A nanobody against an Enterobacter tail fiber assembly protein

An exposed phenylalanine stands out on a helical face of this Enterobacter tail fiber assembly protein, among leucines, alanines and a few charged side chains. The binder addressing it is a 113-residue nanobody. All structures and binding changes here come from computer prediction, with nothing measured in the lab.

Target: MRKFFSNTTRSFYWEEDKEVFDALGTWPADAVTVSEADWQSYQGVAPQWKLPAVDDNGEMYWIDDPSVDISAAVLRCNTERRDELLRKITQRAFPLLAAAAMKAATDEQKAELKNLQAYAVKLLNMTDLAEPKPAWPQIID

Starting nanobody: QVQLQESGGGLVQAGGSLRLSCAASGNTSIQDVVGWYRQAPGKEREFVAAINFNGSTYYADSVKGRFTISRDNAKNTVYLQMNSLKPEDTAVYYCASMLLGYWGQGTQVTVSS

The predicted pose of the binder on its target:
Amino acid sequence: MRKFFSNTTRSFYWEEDKEVFDALGTWPADAVTVSEADWQSYQGVAPQWKLPAVDDNGEMYWIDDPSVDISAAVLRCNTERRDELLRKITQRAFPLLAAAAMKAATDEQKAELKNLQAYAVKLLNMTDLAEPKPAWPQIID
Amino acid sequence: QVQLQESGGGLVQAGGSLRLSCAASGNTSIQDVVGWYRQAPGKEREFVAAINFNGSTYYADSVKGRFTISRDNAKNTVYLQMNSLKPEDTAVYYCASMLLGYWGQGTQVTVSS
Repeated sequence: MRKFFSNTTRSFYWEEDKEVFDALGTWPADAVTVSEADWQSYQGVAPQWKLPAVDDNGEMYWIDDPSVDISAAVLRCNTERRDELLRKITQRAFPLLAAAAMKAATDEQKAELKNLQAYAVKLLNMTDLAEPKPAWPQIID
Repeated sequence: QVQLQESGGGLVQAGGSLRLSCAASGNTSIQDVVGWYRQAPGKEREFVAAINFNGSTYYADSVKGRFTISRDNAKNTVYLQMNSLKPEDTAVYYCASMLLGYWGQGTQVTVSS
């Protein structure tokens, strides 16, 4: 059973369904025959921010989704991760901050708090969140 | 950088109420612990109340039951509702980013007898 792919619709089509699609006017004019192997490799969920594509020879590959501003998406994802790490540090720090504020923190608690505060400052001072692989500060444990 | 700005201070009669606000600007991603401190002339700065990003709170014993700390994360603002004010509550009130060590400039609260 011959299979086709259209770069216009980003979808697969079967030859036996062509009459139905022609009757509806929805068979893509740019449909190109693709191999069984490419159909199996590209029929599933695409990698993040990618679309399937086909060349004139019927060979399939992944392209960047032109509707996605990848730089903005990277910045957003890395900012969300930074904020998640900061939330985790803040949860660990809250009881220590309370103890220190009440003048009841032990020396060990003060030292742990200082380390958590330093890590939080490093997270907030990151300047590379728009890069695909930022230099994440090391988590203290 | 985080900048903290207090507002809402003033002169009030004993038994009265005031609401202080602490607006944060700059780094909008702060998921911090915000606290209120106060300092009367000639005294050490003392802790008043704190609120975590998730709404958990902590109060000094001297203000428990009279003061309520709250936050509006959409506005990046923390509030201190002060009820049943006493002359001994007279102080400059500071908000602080307790995790990061940033301080506001302070707002004066004066409670007259």

Numbering runs sequentially along each chain, not by an antibody scheme. Initially, the nanobody's CDR2 loop lies by the target's Phe94, CDR1 reaches Arg87 and Thr90, and CDR3 rests along Leu97, Gln117, Ala120 and Leu124. Each design adds nanobody mutations to the current lead, beginning with the starting sequence.

What happens with Q31E in CDR1 and N52Y in CDR2? Predicted binding is much weaker. The nanobody's Gln31 originally touches the target's Arg87 and makes a backbone hydrogen bond to Thr90, while its Asn52 hydrogen-bonds to the target's Gln91 beside Phe94. The variant has no reliable docked position; tyrosine may be too bulky for the asparagine's space.

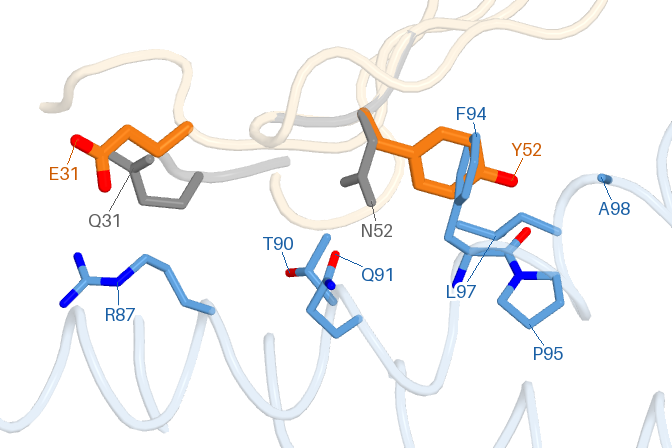
N52Y and Q31E overlaid on the earlier pose near Arg87, Gln91 and Phe94, with old side chains gray, new ones orange and target residues blue. Only one of the repeated predictions is pictured each time, with dashes for its possible hydrogen bonds; the discussion ignores those that don't recur across predictions.

How do D32R in CDR1 and N52L fare? They are predicted to diminish binding sharply, and the model cannot place the nanobody with confidence. Leucine cannot reproduce the side-chain hydrogen bond to the target's Gln91. Position 32 only grazes the target's Thr90, but turning it positive near the target's arginines could also hurt.

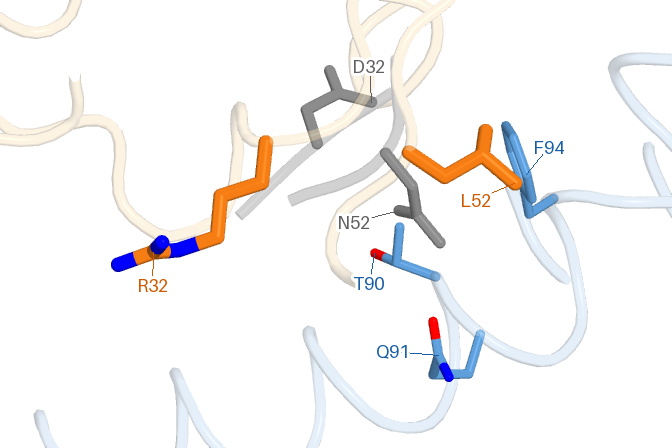
N52L and D32R overlaid on the earlier pose, with the target's Thr90, Gln91 and Phe94.

What about S56I in CDR2 with L100F in CDR3? Predicted binding is essentially unchanged, so neither is kept. Isoleucine meets the target's Phe94 as serine does, and phenylalanine adds Val121 to the leucine's contacts with Ala120 and Leu124. Elsewhere, the nanobody's Asp32 gains a salt bridge to the target's Arg87 while its Gln31 lets go, so gains and losses may cancel.

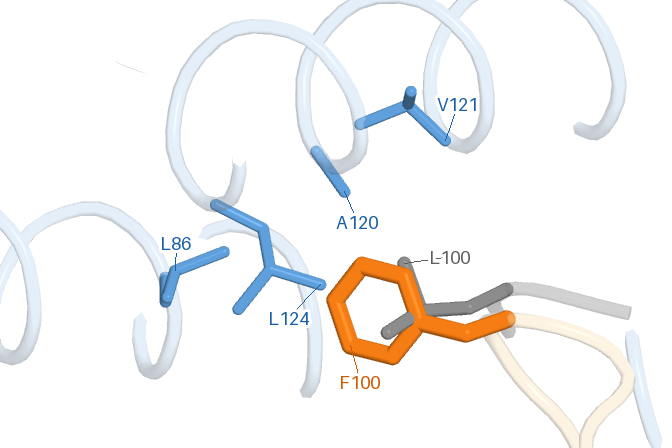
L100F beside the target's Ala120, Val121 and Leu124.

What do T57M in CDR2 and L100D do? This design is far less likely to bind, by the model, and finds no dependable pose. The nanobody's Thr57 merely brushes the target's Phe94. Aspartate at 100 is the likelier culprit, since it would press a charge against the target's nonpolar Ala120 and Leu124.

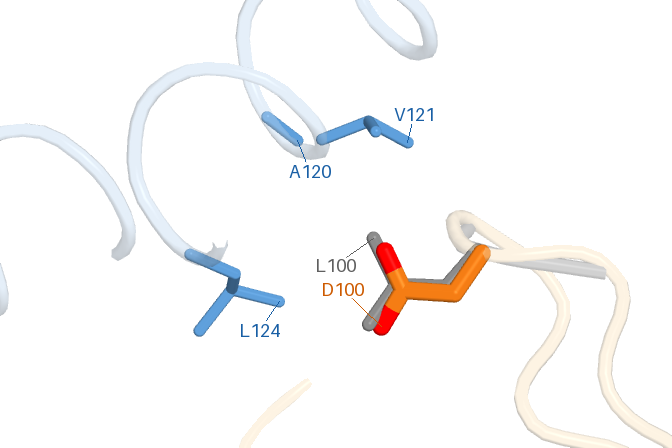
L100D overlaid on the earlier pose, with the target's Ala120, Val121 and Leu124.

And Q31L with L100Q? The pair is predicted to weaken binding greatly, leaving the docking uncertain. Glutamine is uncharged but still polar, plausibly a poor substitute for leucine against the target's Ala120 and Leu124. The change beside the target's Arg87 and Thr90, at position 31, may contribute.

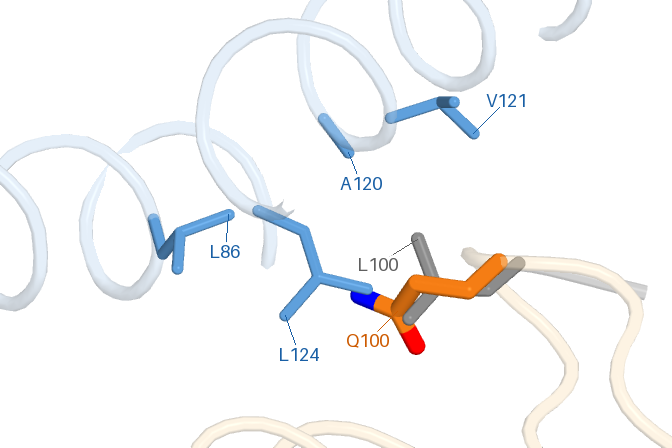
L100Q near the target's Ala120, Val121 and Leu124.

How does D32Q combine with L100F? Predicted binding is stronger, and this becomes the current lead. Glutamine settles against the target's Thr90, which aspartate only skims, and the new ring covers Ala120, Val121 and Leu124. The nanobody's Tyr58 gains the target's Phe94 and Pro95, while its Gln31 disengages. Since L100F brings no net gain alongside S56I, its partner seems to matter.

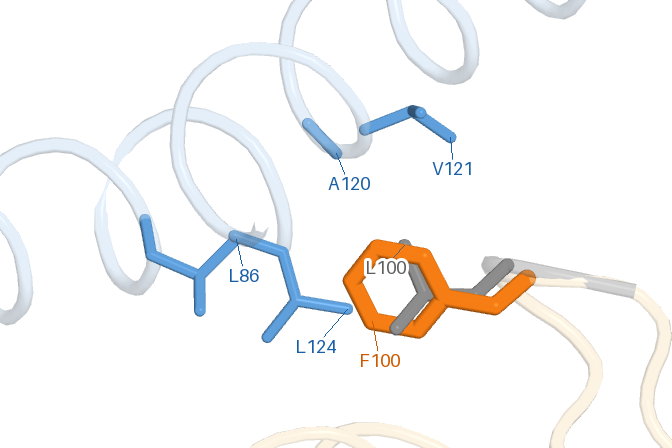
L100F with the target's Leu86, Ala120, Val121 and Leu124.

What comes of Q31M and S56E? They are predicted to boost binding, and both join the current lead. Position 31 has no steady contact before or after, and glutamate at 56 lies against the target's Phe94 just as serine does. The contacts do not explain the gain.

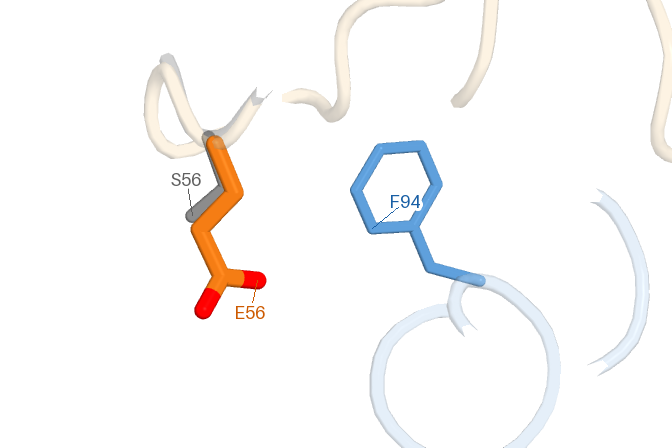
S56E beside the target's Phe94.

What follows from E56K and F100Y? Predicted binding is far weaker, with no trustworthy pose. Lysine reverses the charge beside the target's Phe94, and tyrosine brings a hydroxyl to the greasy patch of Ala120, Val121 and Leu124. Burying that hydroxyl could be costly, but either mutation might be responsible.

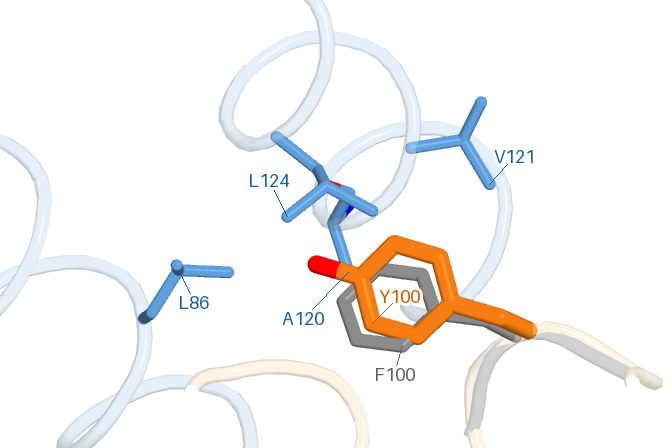
F100Y overlaid on the earlier pose, with the target's Ala120, Val121 and Leu124.

Where do S29P in CDR1 and F53M in CDR2 take the design? Predicted binding stays about level, and the current lead stands. Proline nestles against the target's Arg82, Leu86 and Leu124, which serine scarcely reaches. Methionine, however, gives up the phenylalanine's hold on the target's Arg87, Thr90 and Gln91, possibly offsetting that gain.

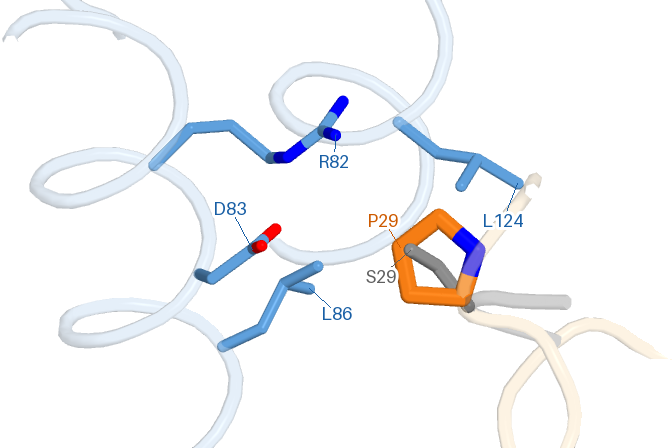
S29P among the target's Arg82, Asp83, Leu86 and Leu124.

How does the model judge Q32R with F53W? It rates the design much less likely to bind. Tryptophan keeps the phenylalanine's contacts with the target's Arg87, Thr90 and Gln91. Arginine trades the glutamine's Thr90 contact for Leu86 and a salt bridge to Asp83, but sits close to the target's positive Arg87. Repulsion may outweigh the bridge, consistent with the earlier D32R design, though the larger ring is not cleared.

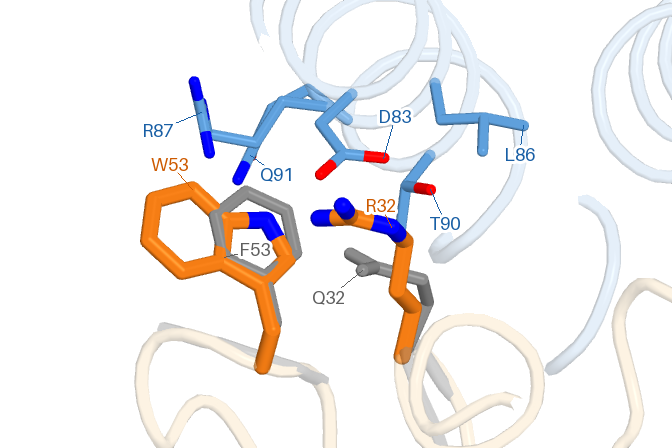
F53W and Q32R with the target's Asp83, Arg87, Thr90 and Gln91.

What is the effect of Y59E in CDR2 and L99N in CDR3? They are predicted to diminish binding steeply, and no convincing complex emerges. The nanobody's Tyr59 hardly reaches the target's Met102, whereas its Leu99 rests on the target's Leu97 and Ala120, with a backbone hydrogen bond to Gln117. Polar asparagine probably suits that hydrophobic seat poorly.

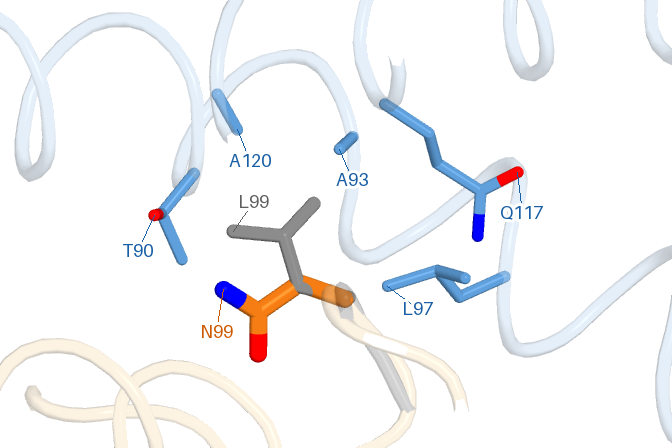
L99N overlaid on the earlier pose, with the target's Leu97, Gln117 and Ala120.

What about the neighboring mutations N52I and F53S? Predicted binding is much weaker. Isoleucine keeps the target's Phe94 and adds Thr90, but little serine loses the ring's contacts with Arg87, Thr90 and Gln91. The nanobody's Leu99 also loses the target's Leu97 and its hydrogen bond to Gln117, suggesting a disturbance that spreads beyond CDR2.

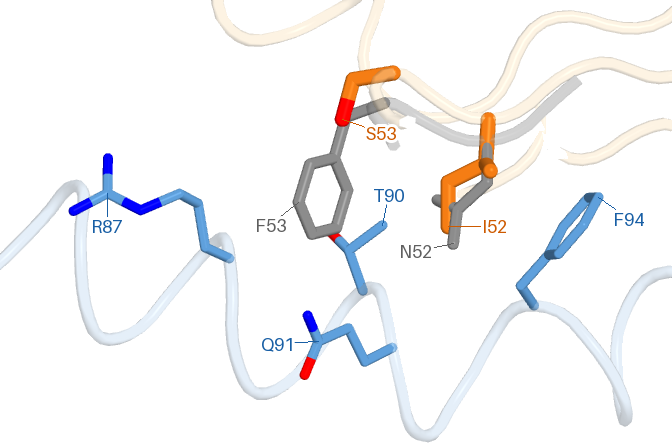
N52I and F53S with the target's Arg87, Thr90, Gln91 and Phe94.

How do S29L in CDR1 and Y58R in CDR2 perform? They are predicted to strengthen binding, and both enter the current lead. Leucine packs against the target's Arg82, Leu86 and Leu124, where serine makes only glancing contact. Arginine retains the tyrosine's contacts with the target's Phe94 and Ala98 but drops Pro95 and Met102. Better nonpolar packing at 29 is a plausible cause, although neither mutation is tested alone.

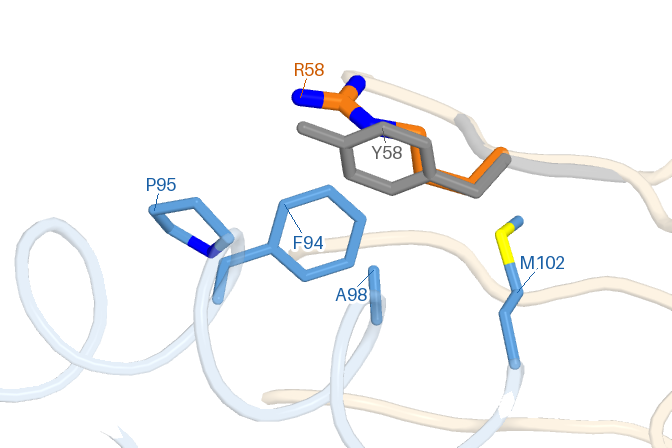
Y58R with the target's Phe94, Pro95, Ala98 and Met102.

What results from E56Y and L99F? The design is far less likely to bind, by the model. Tyrosine stays on the target's Phe94. Phenylalanine keeps the leucine's contacts and extends to others, including the target's Ile89, Thr90, Ala93, Leu113 and Leu116. Yet the nanobody's Phe53 slips off the target's Arg87 and Thr90, so the added bulk may push a neighboring loop out of place.

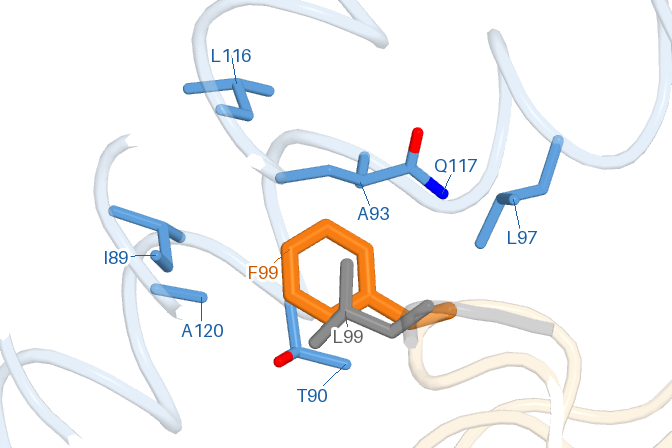
L99F among the target's Ile89, Thr90, Ala93, Leu97, Leu116 and Ala120.

And L29Y together with L99V? These are predicted to weaken binding severely. Tyrosine leaves the target's Arg82, Leu86 and Leu124 for Asp83. Valine keeps the backbone hydrogen bond to the target's Gln117 but loses Leu97 and Ala120, and the nanobody's Gln32 comes away from the target's Leu86. One side chain seems too large and the other too short.

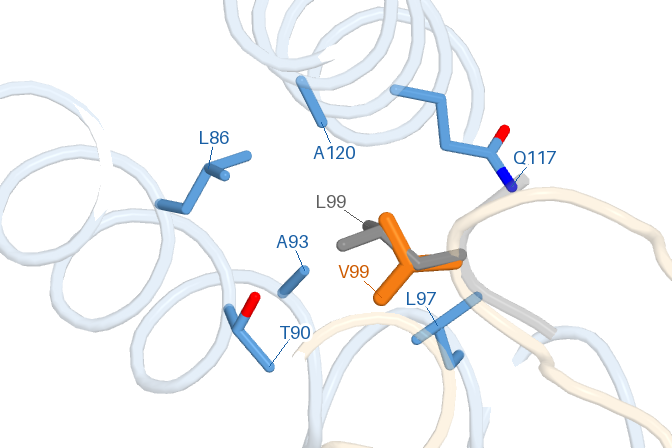
L99V with the target's Leu97, Gln117 and Ala120.

What do V33A in CDR1 and Y59N change? Predicted binding holds roughly steady, and neither is adopted. Alanine keeps the valine's contact with the target's Phe94 but loses Leu97, while position 59 remains at the fringe of Met102. The nanobody's Leu99 also shifts its packing from the target's Leu97 to Gln117, and its Gln32 regains the target's Thr90, perhaps compensating.

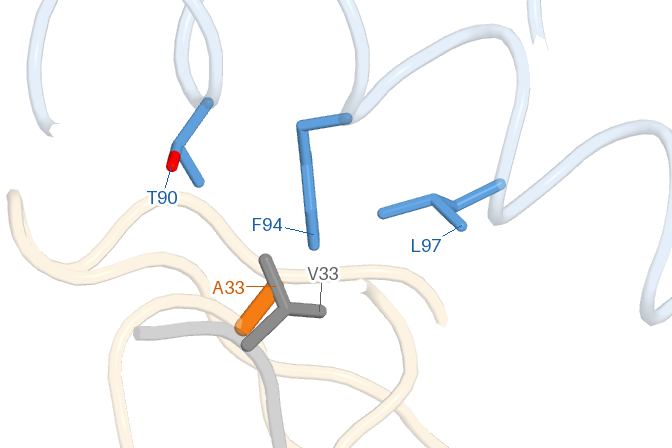
V33A beside the target's Thr90, Phe94 and Leu97.

The best design overall carries S29L, Q31M, D32Q, S56E, Y58R and L100F. Its modelled interface is confident, and its predicted binding is much stronger than at the start.

Final nanobody: QVQLQESGGGLVQAGGSLRLSCAASGNTLIMQVVGWYRQAPGKEREFVAAINFNGETRYADSVKGRFTISRDNAKNTVYLQMNSLKPEDTAVYYCASMLFGYWGQGTQVTVSS

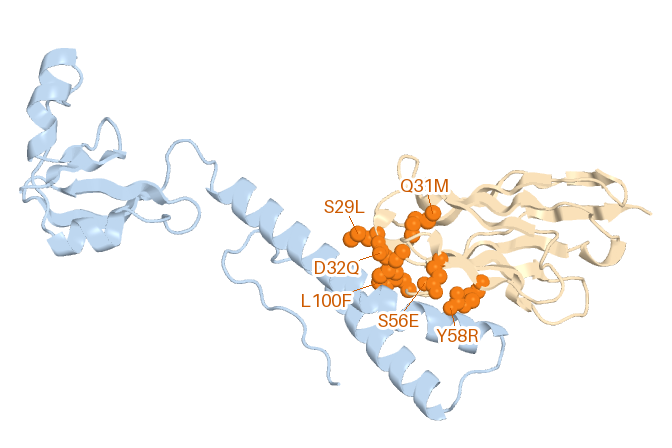
The final complex, with the target pale blue, the nanobody pale orange and the mutated side chains as orange spheres.

What does this target want from a binder? The predictions favor well-fitted nonpolar side chains: leucine at 29 against the target's Arg82, Leu86 and Leu124, leucine at 99 against Leu97 and Ala120, and phenylalanine at 100 over Ala120, Val121 and Leu124. They also favor keeping the nanobody's Phe53 on the target's Arg87, Thr90 and Gln91, with neutral glutamine at 32.

The nanobody's Val33, Ala50, Asn52, Glu56 and Arg58 surround the target's Phe94, showing that polar side chains can border the ring. Binder positions 98 and 99 make backbone hydrogen bonds to the target's Gln117. From the framework, Phe47 covers the target's Ala101 and Met102, and Glu44 pairs with its Lys103.

The predictions argue against polar groups at 100, arginine at 32, tyrosine at 29, serine at 53, and replacing the nanobody's Asn52 or Leu99, though every mutation is tested with a partner. Overall, they favor a good fit across the loops more than extra contacts from any one side chain.